Client: I have a nanobody design against a DUF3024 domain-containing protein.

Target: MAFSEIELKRCEKALAQFLEHRRPPVHIRDQLDFSYRITGHSVEIFEVRPDWHNPALKRELPVAKATYVRTRNHWKLFWMRQDLKWHSYAPNSVFKTLAALLDVVDSDEYGCFFG

Starting binder: QVQLQESGGGLVQPGGSLRLSCAASGFAYGLKYMSWVRQAPGEGREWVSVIFGIMGFDYYVDSVKGRFTIARDNVKNTLYLLMDSLKSDDTAVYYCAKVTFKTGEFVFKYWGQGTQVTVSS

Folding the sequences together gives this model.
């Protein structure tokens, strides 16, 4: 089941607050910034930077993923490792809200996201 | 937990070269967002170079562009600063640090003790 319009609005509010807090200085944003994408019940957070081959294009490099599990009414947190696969966030992978999950990504206590 | 230790500083003549090393421990899986920051006598800390992300994007303060190169070896968990064409203005204590962002600004943490670079004839 897809997110309702109200659910999407709440996700986008939490993500906008997270990104506003995490954005780099204005003068480097054309070289490095962050974005998100909501697909199904998952939210992915990306680094955004120019493509090396064609600098007029942007590349999105995965950093974090949050998946809502409706049957359990919770969010699961994943991070991108060097093997280019999503791995469950071992310290605590389960969160009641997206905002709480994003606080953990922002603090990055173990260097998994922005190490 | 997270610890950074710089080495490789020293006394060098103008035009000379140095390679600084930063041994890192306590990082989960490699060095992703790292920096070199320097502090000249009587001045505040000034970031010199940053490297970002899994693929590595390098950014430099204007005064060192073309002369300094940041690099990392994630097998050895070591960050480097390759310094060429050194000038007396480069005299400072050099620190490696983790870098992140907060509301449009760089934030640096997990500072090492620093390594002294002195450029003098």
């Amino acid at each position: 089941m897809a997110f309702s319009e109200i659910e999407l609005k709440r996700c986008e509010k939490a993500l906008a607050q997270f990104l506003e807090h995490r954005r780099p200085p204005v003068h480097i944003r054309d070289q490095l910034d962050f974005s998100y994408r909501i697909t199904g019940h998952s939210v992915e957070i990306f680094e955004v930077r120019p493509d090396w081959h064609n600098p007029a294009l942007k590349r999105e490099l995965p950093v974090a993923k949050a998946t809502y599990v409706r049957t359990r009414n919770h969010w699961k947190l994943f991070w991108m490792r060097q093997d280019l696969k999503w791995h469950s966030y071992a310290p605590n992978s389960v969160f009641k809200t997206l905002a709480a999950l994003l606080d953990v990504v922002d603090s990055d206590e173990y260097g998994c996201f922005f190490g | 937990q997270v610890q950074l230790q710089e080495s490789g500083g020293g006394l060098v003549q103008p035009g000379g070269s140095l390679r600084l090393s930063c041994a890192a421990s306590g990082f989960a899986y490699g060095l992703k967002y790292m920096s070199w920051v320097r502090q000249a006598p009587g001045e505040g800390r000034e970031w010199v170079s940053v490297i970002f992300g899994i693929m590595g994007f390098d950014y430099y303060v204007d005064s060192v562009k073309g002369r300094f190169t940041i690099a990392r070896d994630n097998v050895k968990n070591t960050l480097y600063l390759l310094m060429d064409s050194l000038k007396s203005d480069d005299t400072a204590v050099y620190y490696c640090a983790k870098v992140t962002f907060k509301t449009g600004e760089f934030v640096f943490k997990y500072w090492g003790q620093g390594t002294q670079v002195t450029v003098s004839s």

How does it sit?

Consultant: All structures and binding outcomes here are computed, not measured. Numbering is sequential along each chain, not by antibody convention. CDR1 lies against the target's Trp79, Arg81 and C-terminal tail. CDR2 meets target Ile28, Gln31, Leu32 and Leu61, while CDR3 follows the target from His21 to Pro25.

Client: Glycine 53 in CDR2 grazes target Glu47. Does swapping glycine 53 to lysine strengthen binding?

Consultant: No, predicted binding stays about the same. The lysine only brushes target Arg49, apparently adding little. The start remains our working design.

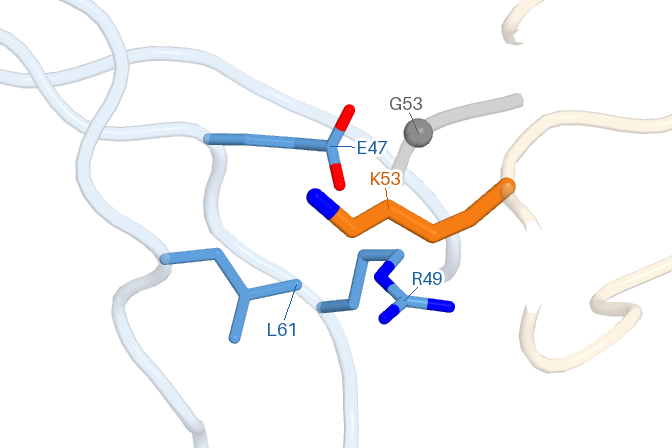
Glycine 53 to lysine, with the old residue gray, the new one orange, and target Glu47, Arg49 and Leu61 blue. Each close-up shows one of several predicted models, with close polar atoms joined by dashes; the discussion ignores those that don't recur across predictions.

Client: Lys32 in CDR1 hydrogen-bonds to the target's Cys112 backbone, and Met55 in CDR2 rests on target Leu61. How does lysine 32 to arginine with methionine 55 to glutamate compare?

Consultant: It is predicted to bind more tightly and becomes the working design. Arg32 bonds to the target's Phe113 backbone instead. Glu55 keeps the Leu61 contact and forms salt bridges with target Arg49 and Arg59. Charge pairing plausibly helps, though this step doesn't separate the swaps.

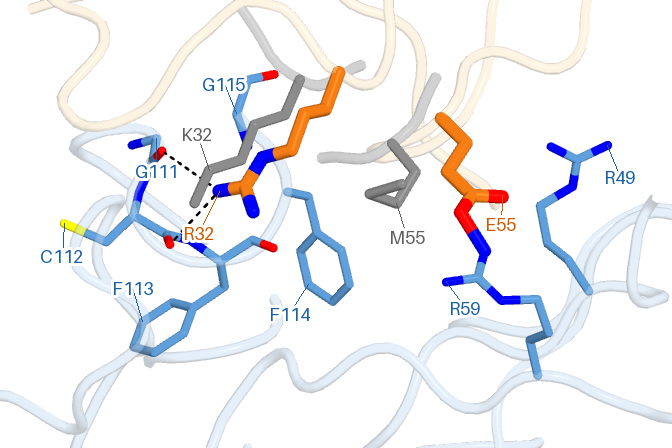
Lysine 32 to arginine and methionine 55 to glutamate, with target Arg49, Arg59 and Gly111 through Gly115.

Client: Phe101 in CDR3 nestles among target Arg23, Pro24, Pro25, Leu32 and Phe34. Is phenylalanine 101 to glutamine worth synthesizing for tighter binding?

Consultant: No, it is predicted to bind far worse. No reliable pose emerges, but a polar amide is probably a poor substitute for a ring in that largely hydrophobic pocket.

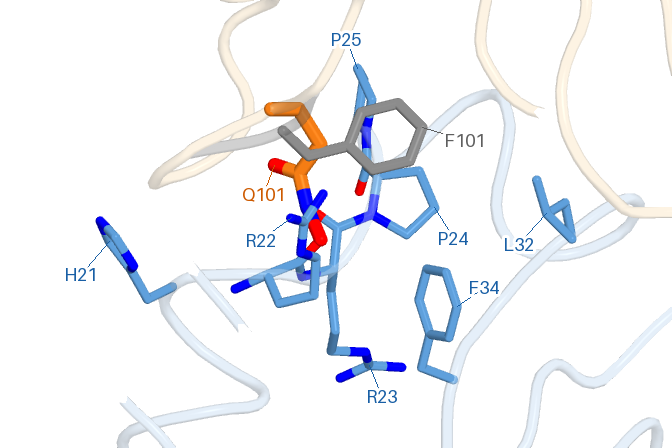
Phenylalanine 101 to glutamine, with target Pro24, Pro25, Leu32 and Phe34.

Client: Tyr33 in CDR1 contacts target Leu32, Phe34, Glu47 and Phe114, while Lys98 in CDR3 bonds to the target backbone at Phe114 and Gly115. With tyrosine 33 to asparagine and lysine 98 to tyrosine, would the binder lose grip?

Consultant: Yes, its predicted grip loosens greatly, leaving its placement uncertain. Losing aromatic packing, the bonds to the tail, or both could be responsible.

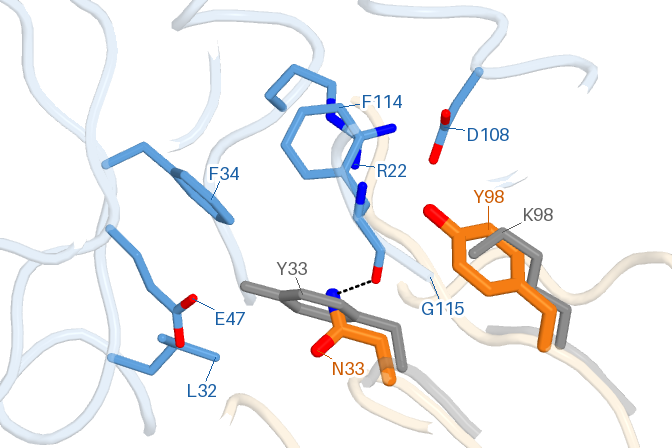
Tyrosine 33 to asparagine and lysine 98 to tyrosine, with target Phe34, Glu47, Phe114 and Gly115.

Client: Phe52 in CDR2 leans on target Ile28 and Leu32. Would phenylalanine 52 to arginine hurt?

Consultant: Yes, it's predicted to hurt badly. There is no trustworthy pose to inspect, but those greasy side chains presumably accommodate a charge poorly.

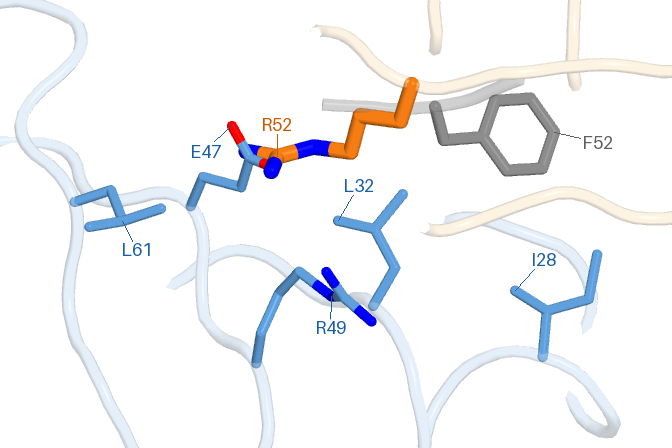
Phenylalanine 52 to arginine, laid onto the earlier design's pose, with target Ile28, Leu32 and Arg49.

Client: In CDR3, Lys102 skims target His21, and Gly104 shares a backbone hydrogen bond with target Arg23. Does lysine 102 to histidine with glycine 104 to methionine strengthen binding?

Consultant: No, predicted binding gets weaker. His102 meets target His21 and Met104 reaches target Val26, but binder residues 103 and 104 lose their backbone bonds to the target. Disturbing that pairing may outweigh the new packing.

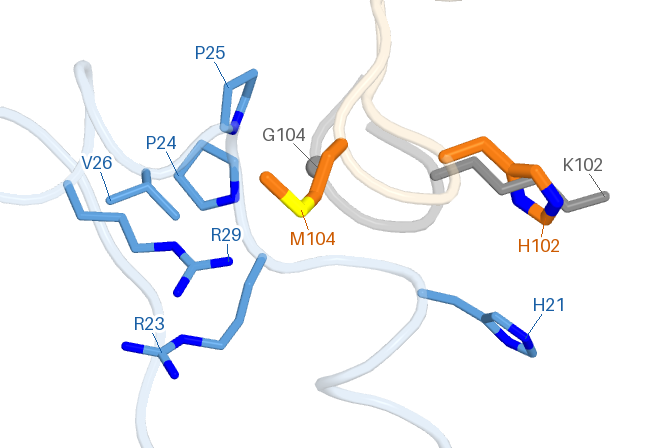
Lysine 102 to histidine and glycine 104 to methionine, with target His21, Arg23 and Val26.

Client: Tyr29 in CDR1 lies against target Trp79, Arg81 and Gln82. How does tyrosine 29 to asparagine compare with the working design?

Consultant: It binds far more tightly in the prediction, so the swap is carried forward. Asn29 touches target Trp79 and Cys112, hydrogen-bonds to the target backbone at Met80 and Cys112, and pairs its own backbone with target Gly111. The small amide seems to tie two target segments together where the ring offered only packing.

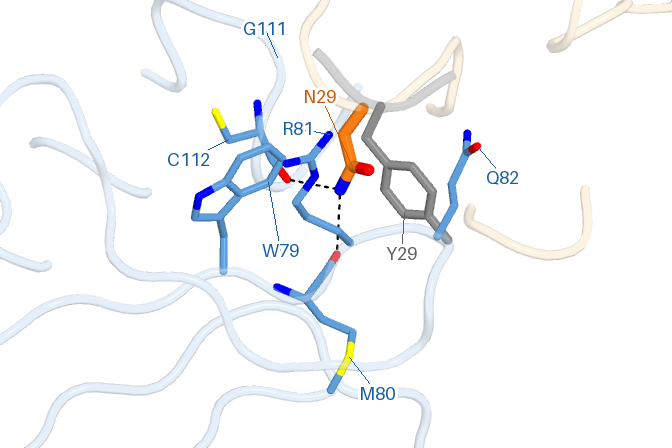
Tyrosine 29 to asparagine, with target Trp79, Met80, Gly111 and Cys112.

Client: Gly26 in CDR1 hardly reaches target Tyr110. Is glycine 26 to phenylalanine worth making?

Consultant: Probably not; computed binding looks unchanged. The ring makes equally little contact, which suggests this position is peripheral.

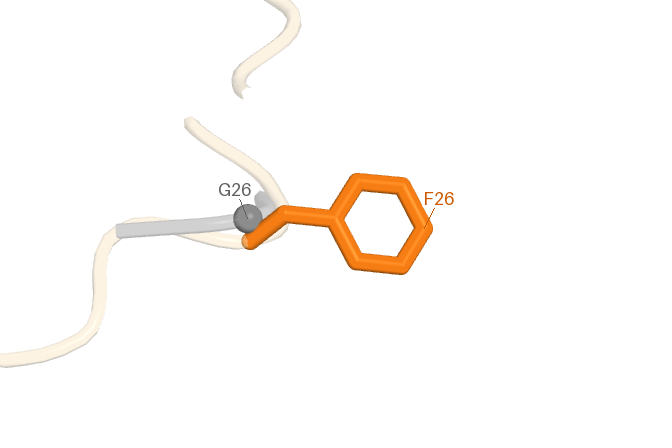
Glycine 26 to phenylalanine, with no target residue close enough to draw.

Client: Phe57 in CDR2 touches target Gln31, and binder Phe101 fills its pocket. Would phenylalanine 57 to tyrosine with phenylalanine 101 to serine loosen the grip?

Consultant: Yes, the modelled grip loosens sharply. Tyr57 sits against target Arg49, while Ser101 only grazes the target from His21 to Pro25. An emptied pocket is the likelier cause, given the glutamine result, though Tyr57 may contribute.

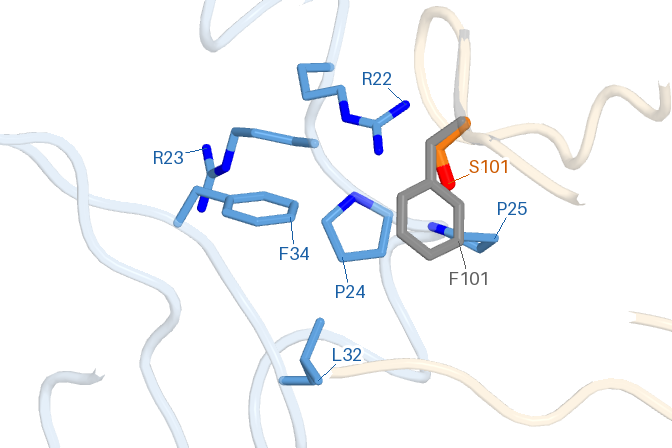
Phenylalanine 101 to serine, with target Pro24, Pro25, Leu32 and Phe34.

Client: Back at binder Gly53, just within reach of target Glu47, would glycine 53 to tyrosine hurt?

Consultant: Yes, it's expected to hurt. The tyrosine finds no stable partner, binder Ile54 loses its backbone bond to target Glu47, and binder Arg32 loses its bond to target Phe113. The ring may shift the loop.

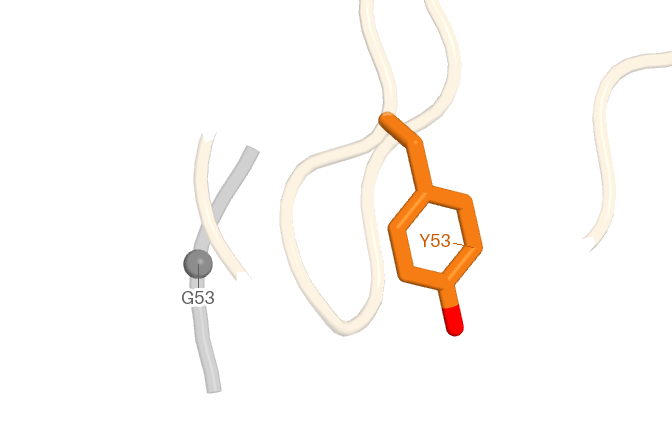
Glycine 53 to tyrosine, with the old binder laid onto the new pose and no target residue near enough to draw.

Client: In CDR3, Thr100 hydrogen-bonds to target Arg22, and Lys102 now rests on target His21. Does threonine 100 to isoleucine with lysine 102 to histidine strengthen binding?

Consultant: No, the prediction stays about level. His102 keeps the His21 contact, while isoleucine has no hydroxyl for Arg22, so that bond seems dispensable in this combination.

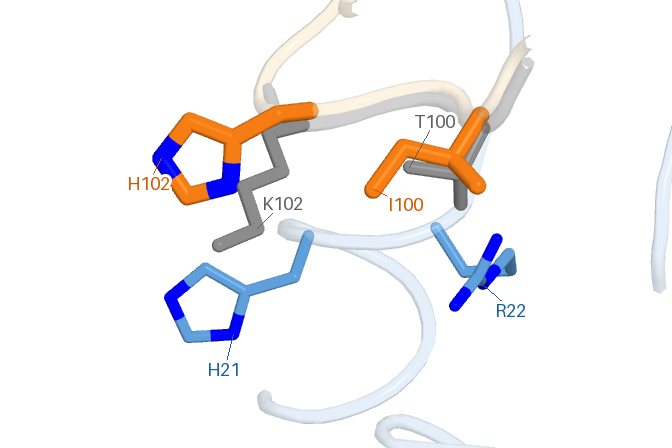
Threonine 100 to isoleucine and lysine 102 to histidine, with target His21 and Arg22.

Client: How does glycine 53 to asparagine, at that glancing contact with target Glu47, compare?

Consultant: It is predicted to bind more weakly than the working design. Asn53 merely brushes target Glu47 and Arg49, and the same Ile54 and Arg32 bonds disappear from the binder. Lysine may have been tolerated here because the starting design had neither bond to lose.

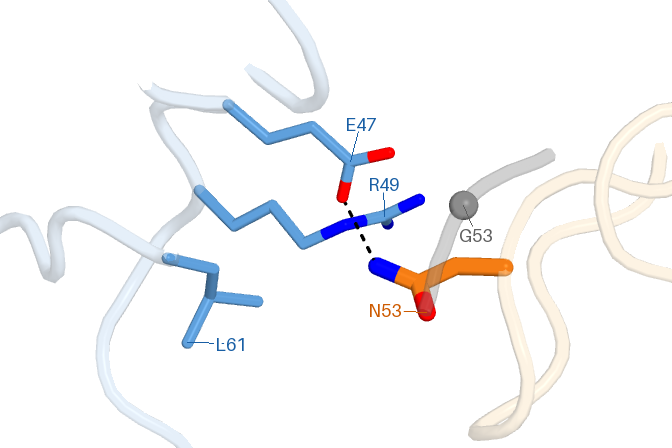
Glycine 53 to asparagine, with target Glu47, Arg49 and Leu61.

Client: Binder Phe57 and Lys102 touch target Gln31 and His21, respectively. Is phenylalanine 57 to leucine with lysine 102 to arginine worth synthesizing?

Consultant: Yes, likely so: predicted binding improves, and this becomes the working design. Both contacts persist, and Arg102 adds a salt bridge to target Asp106, despite the like charge of target Arg22 nearby. The bridge may help, but so may the leucine.

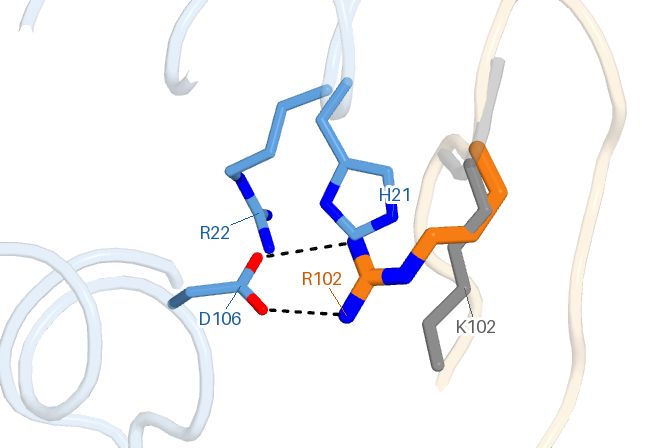
Lysine 102 to arginine, with target His21, Arg22 and Asp106.

Client: In CDR1, Ala28 contacts target Trp79 and Tyr110, and Arg32 bonds to the target's Phe113 backbone. Would alanine 28 to arginine with arginine 32 to lysine cost grip?

Consultant: No, the predicted grip stays about the same. Arg28 adds contact with target Cys112 and a bond to the target's Ala90 backbone, while Lys32 lacks the Phe113 bond. Gains and losses may cancel.

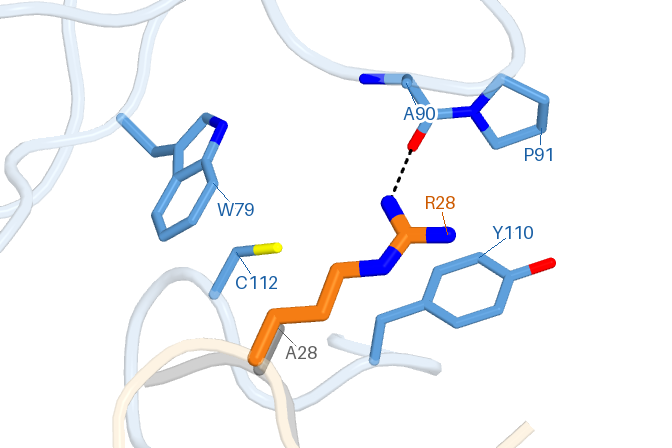
Alanine 28 to arginine, with target Trp79, Ala90, Tyr110 and Cys112.

Client: In CDR3, Arg102 pairs with target Asp106, and the binder's own Tyr110 skims target Ser107 and Glu109. Would arginine 102 to glutamine with tyrosine 110 to threonine hurt?

Consultant: No, no real effect is predicted. Gln102 keeps target His21 without the salt bridge, and Thr110 has no lasting contact. That suggests the bridge isn't essential.

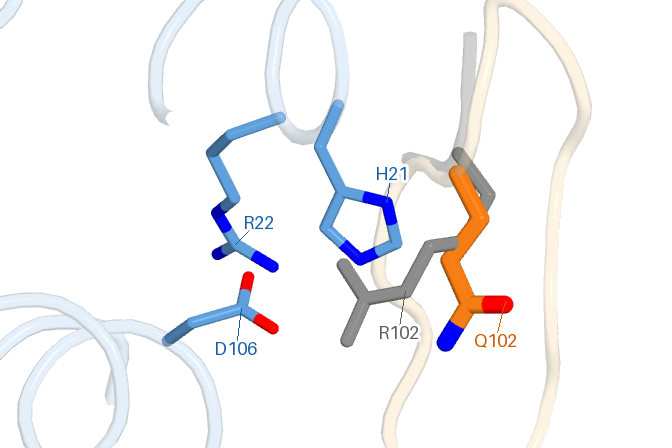
Arginine 102 to glutamine, with target His21, Arg22 and Asp106.

Client: Gly30 in CDR1 lightly touches target Gln82 and Gly115. Does glycine 30 to aspartate strengthen binding?

Consultant: No, modelled binding is about the same. Asp30 hydrogen-bonds to Gln82, perhaps only repaying the cost of shedding water.

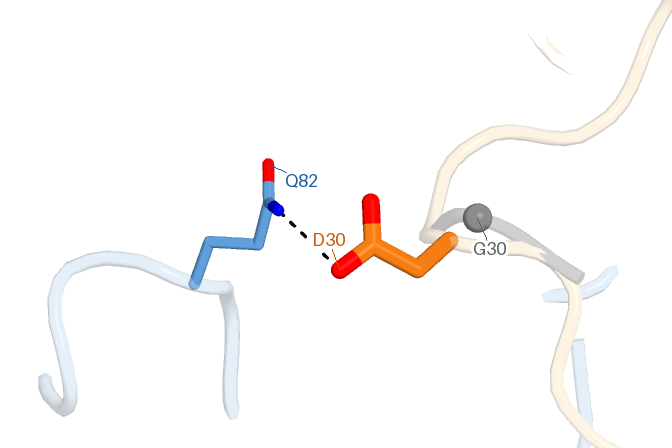
Glycine 30 to aspartate, with target Gln82.

Client: Binder Leu57 rests on target Gln31, and binder Arg102 meets target His21 and Asp106. How does leucine 57 to glutamine with arginine 102 to aspartate compare?

Consultant: It is predicted to bind more weakly. Gln57 leaves Gln31 and scarcely reaches target Arg49. Asp102 hydrogen-bonds to His21 but cannot form the bridge to Asp106. Lost packing or an acid near that acidic residue could explain it.

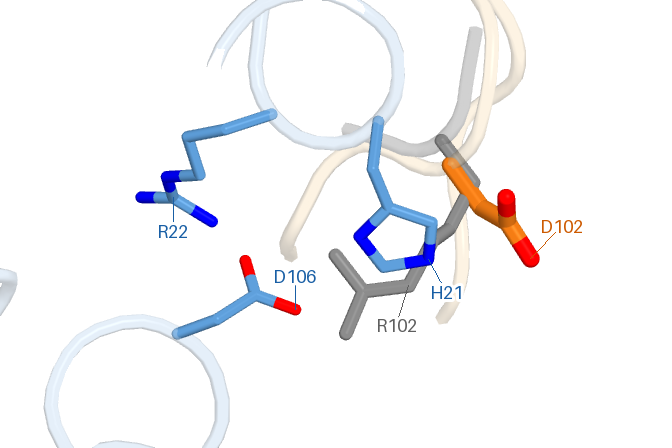
Arginine 102 to aspartate, with target His21, Arg22 and Asp106.

Client: Which design comes out best overall?

Consultant: The working design, with Asn29, Arg32, Glu55, Leu57 and Arg102. It is predicted to bind far better than the start, with a confidently modelled interface.

Its sequence: QVQLQESGGGLVQPGGSLRLSCAASGFANGLRYMSWVRQAPGEGREWVSVIFGIEGLDYYVDSVKGRFTIARDNVKNTLYLLMDSLKSDDTAVYYCAKVTFRTGEFVFKYWGQGTQVTVSS

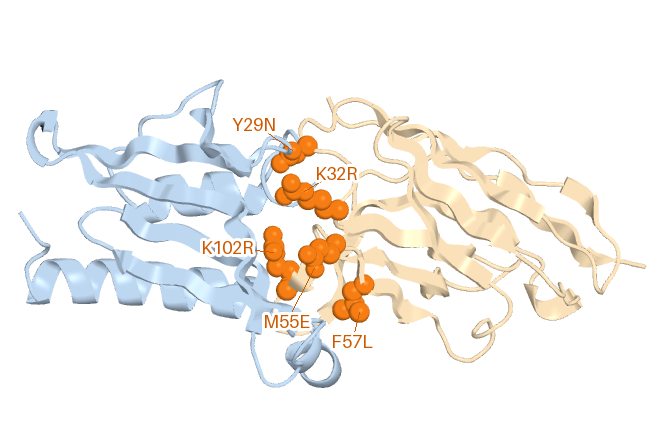
The final complex, target pale blue and binder pale orange, with side chains that differ from the start as orange spheres.

Client: What does this target want from a binder?

Consultant: The predictions favor hydrophobic rings at binder positions 52 and 101, against the patch around target Leu32, and a small amide at binder position 29 to bond with the target backbone. They also favor keeping the binder's aromatic Tyr33 and basic Lys98 at the target's tail, though those are only changed together.

Paired swaps support an acid at binder position 55 facing target Arg59, alongside arginine at 32, and leucine at 57 alongside arginine at 102, a fairly tolerant position. In the binder, the predictions argue against polar replacements at 52 or 101, giving up Gly53 once its neighbor bonds to target Glu47, and possibly adding bulk at Gly104.